Biochemist: The target is a DUF6415 family natural product biosynthesis protein from Streptomyces bambusae, possibly just one domain of it. Where does our nanobody sit?

Target: MCTQNDPHSAEELIERALVSYELMPSAEVIAGITDGLITQGRGLVPVVEGMRKEDRRIEGAVRDWERLVVGGPADHPLGNWSHCRGLARVVRTMLRATRGELPPYVPTAVSDLPMMSFSRWPTP

Starting nanobody: QVKLEESGGGLVQAGGSLRLSCAASGSTSSIGTMGWFRQAPGKEREFVADIGRSGRITYYADSVKGRFTIYRDNYKNTVYLQMNSLKPEDTAVYYCNAFDVLLDEVYWGQGTQVTVSS

Predicted starting complex, target first:
């Protein structure tokens, strides 16, 4: 679907969504950013699919993506902004994964164990 | 660390134009999004427009779309709001903001009054 504005890249949508929470824009802008992030995320999920088993952060991002898209925002005005920001964080992780820009997996001081068996990586 | 200084407000008749400026000084190298909010007496502060670091990506509230244009000069670290076809309901104090992407901090200016008479 085309709007009067040019489509924004994933980077541009992420940049606007992840400013300070207090810089919440109008409802129409939130909806536009949200739609753009959903579009971008739908394109990224197939690309990162093969990476999920190798990196807990990517697996977590894809699961959070599915939850956010299926569940939608909470039924409040701030719910739309929070949902938009959650989508942006997930899309950011997937985008960085496709570009090799996630930091290398660094195990905790305890041990170097297979990634898929631990939820020790901090989420945003 | 970052100081924002607005200018260009004033009194104008309906249908007229004003250009607001907001100059950022200090440690500005990690400033990303810059923009404008406004607050009319007795009302909540509301979003007007903002612009990304590149200067190419802009967002506008529906109430100002088509009449206001935001742009920035990254050499001068200054964001501008060109306001055309002004209406009495545009009367407000306009506040500039800037978001520092490294520190995750927002800075606000002191505000500049725009008054549109009918």
């Amino acid at each position: 679907m085309c709007t009067q504005n040019d489509p924004h890249s994933a980077e541009e949508l992420i940049e606007r969504a992840l400013v300070s929470y207090e810089l919440m824009p109008s409802a129409e802008v939130i909806a536009g950013i949200t739609d753009g992030l959903i579009t971008q995320g739908r394109g990224l999920v197939p690309v990162v699919e093969g990476m999920r088993k190798e990196d807990r952060r990517i697996e977590g991002a894809v699961r959070d993506w599915e939850r956010l898209v299926v569940g939608g925002p909470a039924d409040h005005p701030l719910g739309n902004w929070s949902h938009c920001r959650g989508l942006a964080r997930v899309v950011r992780t997937m985008l960085r994964a496709t570009r090799g820009e996630l930091p290398p997996y660094v195990p905790t001081a305890v041990s170097d164990l297979p990634m898929m068996s631990f939820s020790r990586w901090p989420t945003p | 660390q970052v100081k924002l200084e607005e200018s260009g407000g004033g009194l104008v008749q309906a249908g007229g134009s004003l250009r607001l400026s907001c100059a950022a000084s200090g440690s500005t190298s990690s400033i990303g999004t810059m923009g404008w909010f406004r607050q009319a007496p007795g009302k909540e502060r509301e979003f007007v427009a903002d612009i990304g670091r590149s200067g190419r990506i802009t967002y506008y509230a529906d109430s100002v779309k088509g009449r206001f244009t935001i742009y920035r000069d990254n050499y001068k670290n200054t964001v501008y709001l060109q306001m055309n076809s002004l209406k009495p309901e545009d009367t407000a104090v306009y506040y500039c903001n800037a978001f520092d992407v490294l520190l995750d901090e927002v800075y606000w200016g002191q505000g500049t009054q725009v008054t549109v008479s009918s």

Structural biologist: On helices and loops near the target's N-terminus. Every structure and outcome here is predicted, not measured. Numbering runs sequentially along each chain, without an antibody scheme.

In the nanobody's CDR2, D50 forms a salt bridge with target R16, I57 meets target E12, and Y59 lies against target R16, V29 and I33. In CDR3, F99 covers target V19 and S20. Nanobody F37, N97, V106 and W108 surround target L23. We compare each design with the template, the best design so far.

Biochemist: Is the interaction likely to be reinforced by F99→Y with V106→I?

Structural biologist: No, likely undermined. In CDR3, Y99 keeps target V19 and S20 and adds a hydrogen bond to the backbone of target L18. I106 touches target S20, E22 and L23, as valine does. These contacts don't explain the decline, and we can't assign it to either edit.

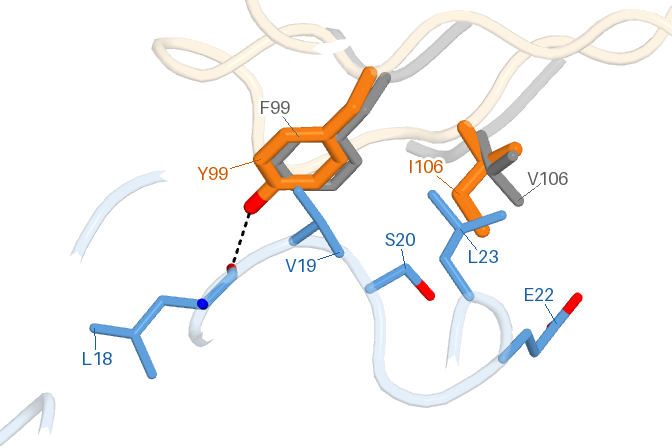
F99→Y and V106→I beside target L18, V19, S20, E22 and L23, with old side chains gray, new ones orange and target residues blue. Only one of the repeated predictions is pictured each time, with dashes for its possible hydrogen bonds; the discussion ignores those that don't recur across predictions.

Biochemist: How would you characterise the impact of D50→W, N97→Y and F99→E on the bound state?

Structural biologist: It is strongly destabilised in the prediction, with no reliable placement. The edits remove the acid paired with target R16, add bulk beside target L23 and put a charge by the greasy target V19. Any of these could be responsible.

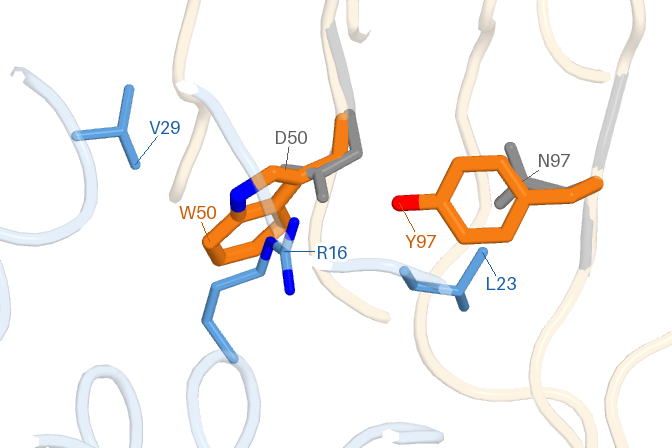
D50→W and N97→Y, overlaid on the template's pose, with target R16, L23 and V29.

Biochemist: Tell me what Y59→A does to affinity for the target.

Structural biologist: It sharply lowers predicted affinity, and the nanobody has no dependable position. The CDR2 tyrosine spans target R16, V29 and I33. A methyl group cannot cover that surface, so the ring probably serves as an anchor.

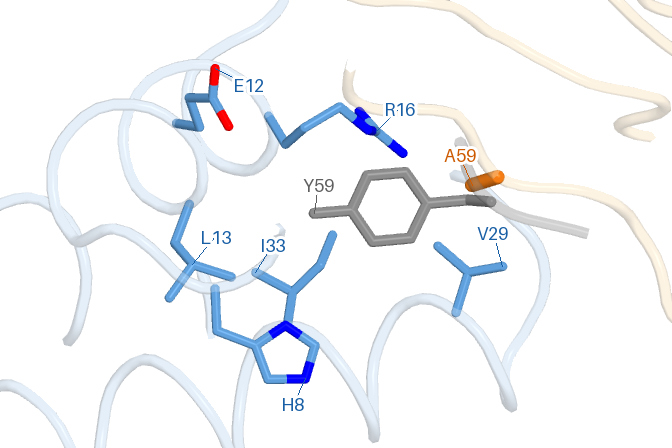
Y59→A with target residues including R16, V29 and I33.

Biochemist: Is the interaction likely to be reinforced by V101→S?

Structural biologist: Yes, likely reinforced. Neither residue at this CDR3 position makes lasting target contact, but the nanobody shifts and its framework F47 gains contact with target S26. The benefit may be indirect, through the loop's shape. This becomes the template.

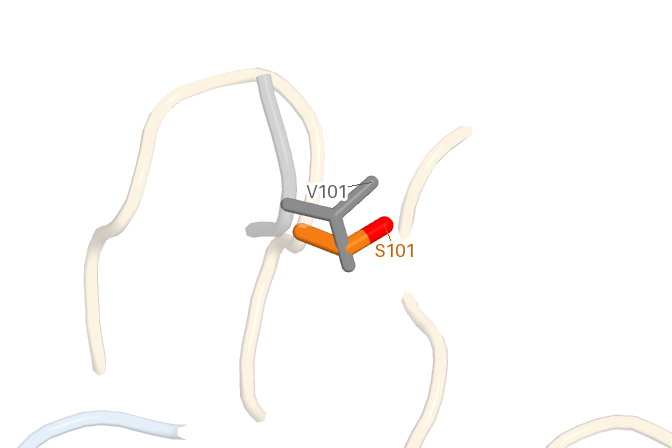
V101→S, with no target residue near enough to draw.

Biochemist: How does T33→R affect the bound state?

Structural biologist: It is predicted to be greatly destabilised, with no credible docking. The CDR1 threonine only grazes target E15, R16 and V19. Arginine could in principle pair with E15, but it may be too long for the space or be repelled by R16.

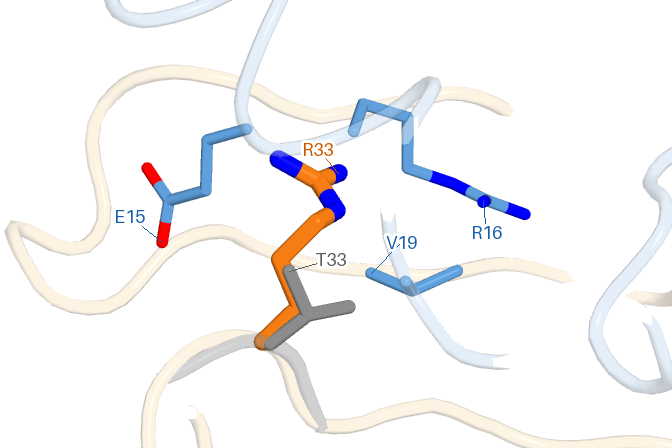
T33→R, overlaid on the template's pose, with target E15, R16 and V19.

Biochemist: What do I57→L, Y59→D and N97→A do to affinity?

Structural biologist: They lower predicted affinity steeply, leaving no trustworthy complex. In the template, I57 touches target E12, N97 touches target L23, and Y59 touches target Q4, R16, V29 and I33. Losing that ring again is a plausible cause, though the other edits may contribute.

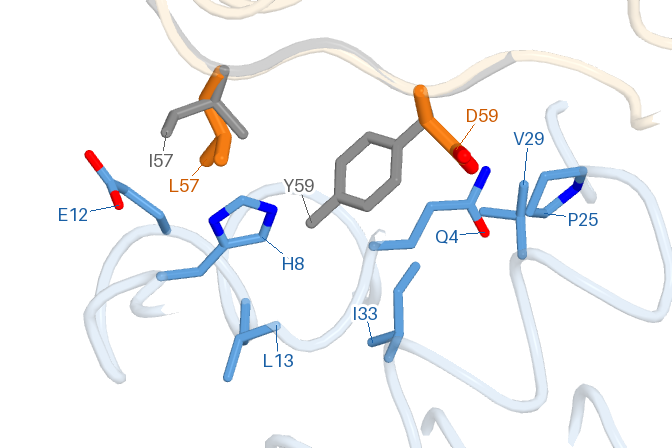
Y59→D and I57→L, overlaid on the template's pose, with target residues including E12, V29 and I33.

Biochemist: Is F99→Q likely to reinforce the interaction?

Structural biologist: No, likely badly undermined, and the placement becomes uncertain. Phenylalanine lays a broad face over target V19 and S20. A flexible, polar glutamine presumably replaces that packing poorly.

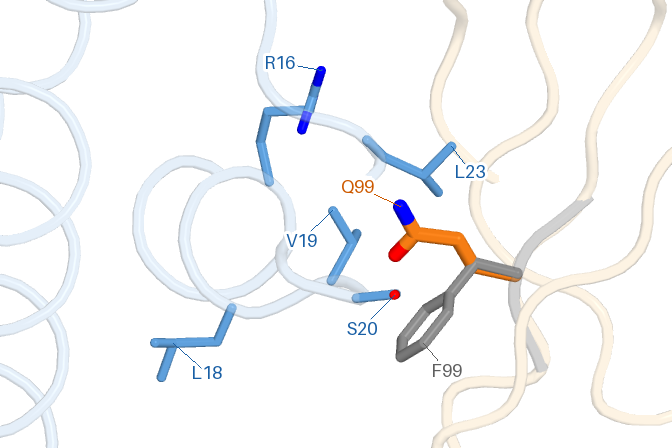
F99→Q, overlaid on the template's pose, with target residues including V19, S20 and L23.

Biochemist: How would you characterise the impact of I57→V?

Structural biologist: The modelled bound state is heavily destabilised, with no convincing arrangement. Isoleucine rests against target E12, and valine is just one carbon smaller. That lone contact doesn't explain so large an effect.

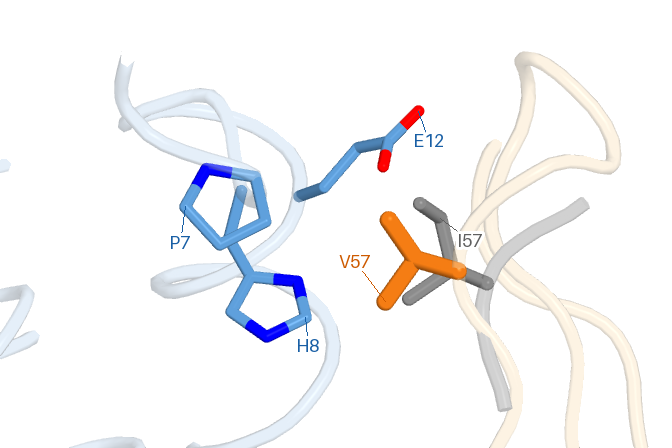
I57→V with target P7, H8 and E12.

Biochemist: Tell me what F99→Y with D104→E does to affinity.

Structural biologist: It raises predicted affinity, giving a new template. Y99 keeps target V19 and S20 and also reaches target L23. Position 104, also in CDR3, holds no steady contact before or after. Tyrosine appeared earlier in a design that ranked lower, so its effect may depend on context, and neither edit earns the credit alone.

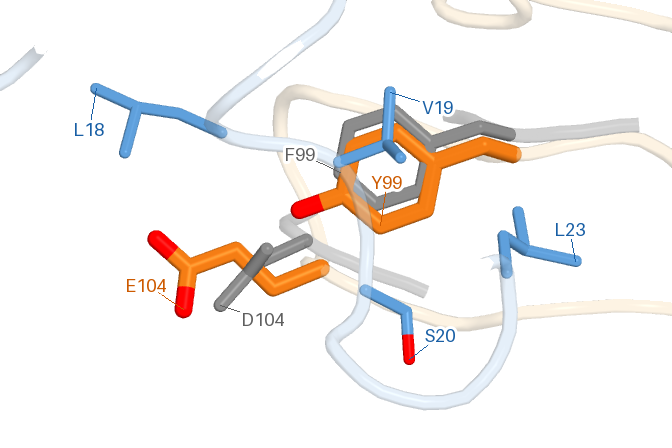
F99→Y and D104→E, with target L18, V19, S20 and L23.

Biochemist: Is the interaction likely to be reinforced by I57→A?

Structural biologist: Yes, likely reinforced, and we carry it forward. Alanine keeps target E12 and adds target H8. Backbone hydrogen bonds also form from nanobody T58 to target H8 and from nanobody R53 to target E15. Perhaps dropping the branched side chain, which valine retains, lets CDR2 settle closer, although valine was tried on an earlier template.

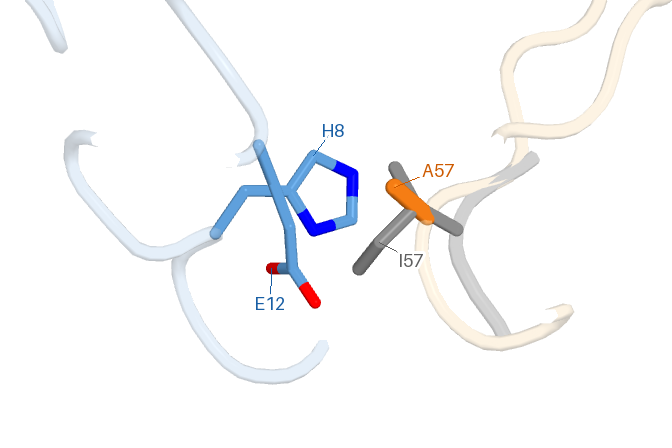
I57→A with target H8 and E12.

Biochemist: What is the impact of G52→L, Y59→W and L102→E on the bound state?

Structural biologist: It is predicted to be stabilised, and this becomes the template. In CDR2, G52 only brushes target E15, whereas leucine lies against target E12, E15 and R16, probably along their hydrocarbon stems. W59 keeps tyrosine's contacts with target H8, R16, V29 and I33 and adds E12. Position 102 in CDR3 stays without steady contact.

Nanobody R53 loses its hydrogen bond to target E15, and A57 loses target H8. Fuller packing may outweigh that, but the edits aren't tested separately.

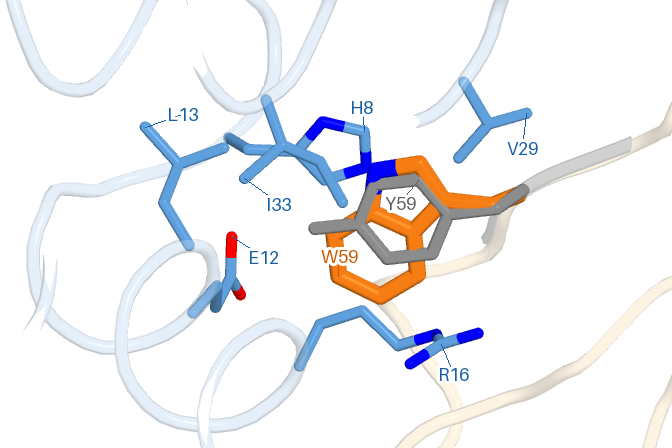
Y59→W with target residues including H8, E12, R16, V29 and I33.

Biochemist: What do T33→N, A57→I and Y99→F do to affinity?

Structural biologist: They lower predicted affinity considerably. N33 keeps target V19, I57 adds target R16 to E12, and F99 adds target L18 to V19 and S20. However, the nanobody shifts: its D50 loses the salt bridge to target R16, and its F47 leaves target P25. New salt bridges from nanobody E102 and E104 to target R96 and R89, respectively, apparently don't compensate.

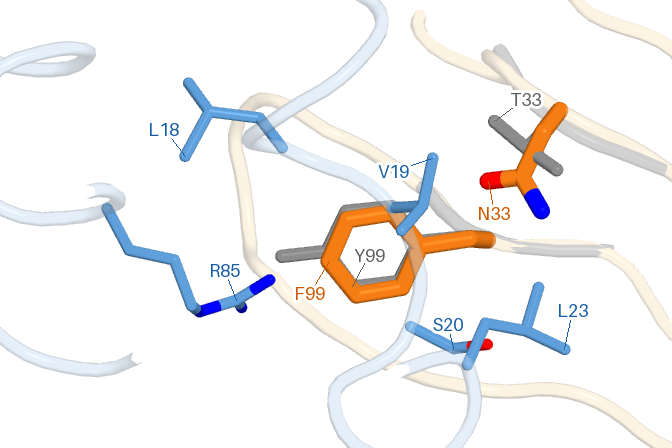
Y99→F and T33→N, with the template laid onto the new pose, beside target residues including L18, V19 and S20.

Biochemist: Are A57→M, N97→I and Y99→N likely to reinforce the interaction?

Structural biologist: No, likely severely undermined. M57 adds target H8 to E12, and I97 keeps target L23. N99 touches target V19 and L23 and hydrogen bonds to the backbone of target S20, while nanobody R56 gains a salt bridge to target E12. But nanobody T58 and W59 both lose target H8. That, or the missing ring at 99, may cost more than the new bonds provide.

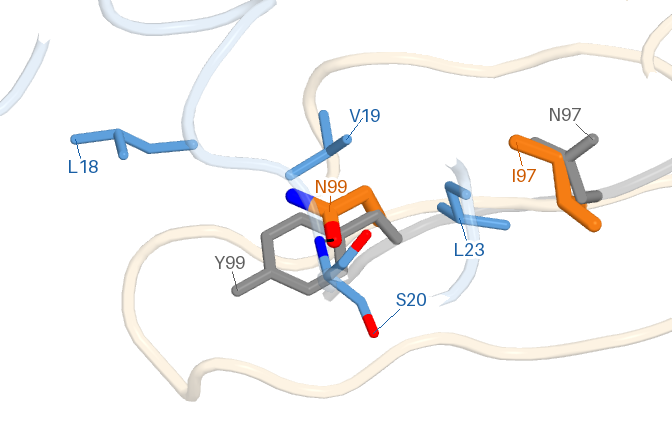
Y99→N and N97→I with target L18, V19, S20 and L23.

Biochemist: How would you characterise the impact of D50→L with V106→A?

Structural biologist: The computed bound state is greatly destabilised, with no reliable orientation. Leucine cannot form aspartate's salt bridge to target R16, and alanine offers less surface than valine to target E22 and L23. Either loss could matter.

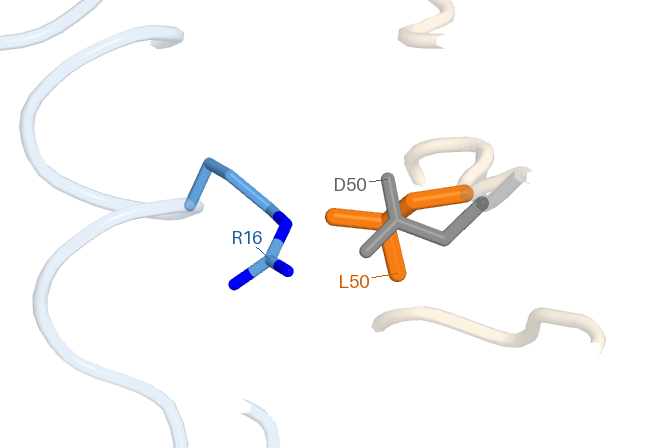
D50→L, overlaid on the template's pose, with target R16.

Biochemist: Tell me what R53→L with Y99→W does to affinity.

Structural biologist: Predicted affinity falls a long way, and no dependable complex emerges. R53 in CDR2 hardly reaches target E15, while Y99 sits on target V19 and S20. Tryptophan may be too bulky there, though losing a positive charge near E15 could also hurt.

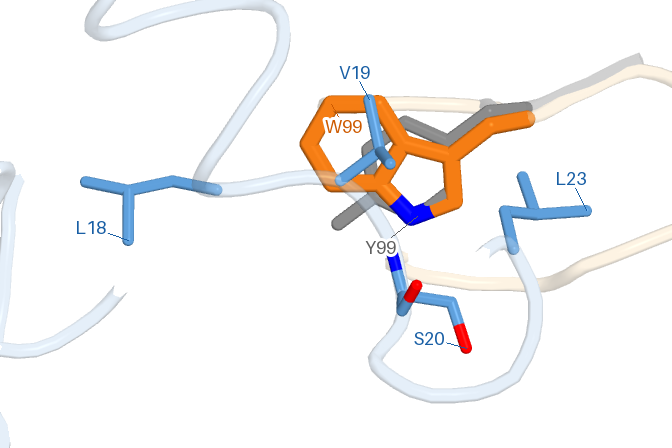
Y99→W, overlaid on the template's pose, with target L18, V19, S20 and L23.

Biochemist: Is the interaction likely to be reinforced by R53→K?

Structural biologist: No, likely left about as is, so the template stays. Arginine only skims target E15, and lysine keeps the charge without any lasting contact. A conservative swap at the rim seems to matter little.

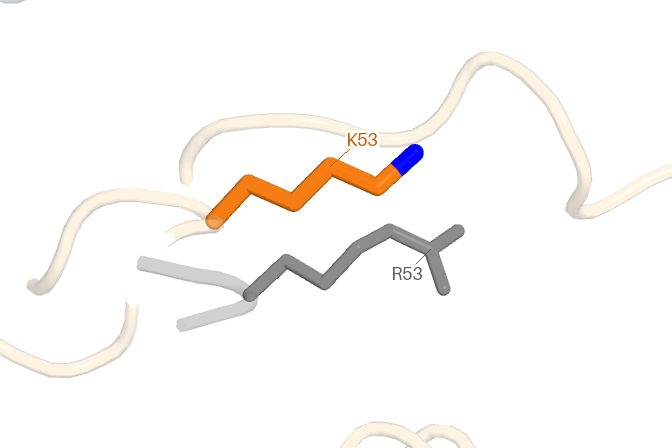
R53→K, with no target residue near enough to draw.

Biochemist: How do L52→M, Y99→F and V106→G affect the bound state?

Structural biologist: It is strongly destabilised in the prediction, with no credible placement. Methionine is more flexible than the leucine against target E12, E15 and R16. Phenylalanine drops the hydroxyl near target V19 and S20, and glycine removes the side chain touching target E22 and L23. We can't separate their effects.

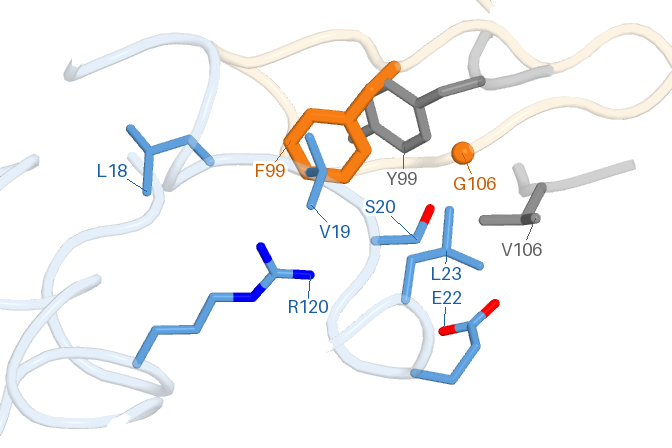
Y99→F and V106→G with target residues including V19, S20, E22 and L23.

Biochemist: Which design comes out best overall?

Structural biologist: The one carrying G52→L, I57→A, Y59→W, F99→Y, V101→S, L102→E and D104→E. It is predicted to bind far better than the start, with a confidently modelled interface.

Final nanobody: QVKLEESGGGLVQAGGSLRLSCAASGSTSSIGTMGWFRQAPGKEREFVADILRSGRATWYADSVKGRFTIYRDNYKNTVYLQMNSLKPEDTAVYYCNAYDSELEEVYWGQGTQVTVSS

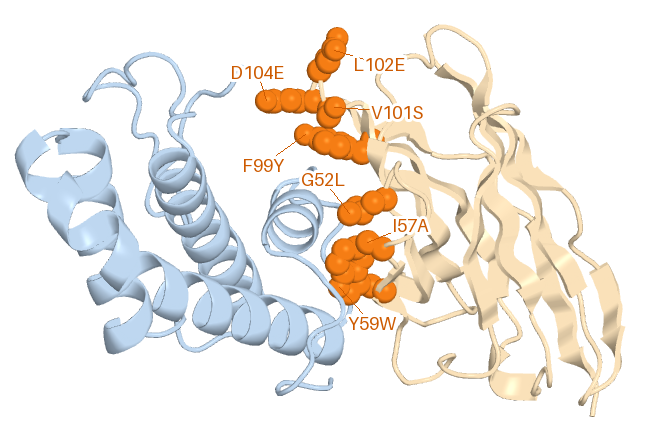
The whole final complex, with the target pale blue, the nanobody pale orange and side chains that differ from the start as orange spheres.

Biochemist: What does this target want from a binder?

Structural biologist: The predictions favor two packed patches. The first has a large aromatic at nanobody 59 over target R16, V29 and I33, with an acid at 50 pairing with R16. Beside them, the best design has leucine at 52 along target E12, E15 and R16, and alanine at 57, with nanobody T58 hydrogen bonding to target H8.

The second has tyrosine or phenylalanine at nanobody 99 over target V19 and S20, while nanobody F37, N97, V106 and W108 enclose target L23. W108 also hydrogen bonds to target E22. Polar residues suit nanobody 101, 102 and 104, which make no steady contact.

The predictions argue against alanine at 59, glutamine at 99, arginine at 33 and valine at 57. Replacing D50, shrinking V106 and putting tryptophan at 99 also look risky, though each appears only alongside other edits. Extra hydrogen bonds or salt bridges are not favored when they come at the expense of these two patches.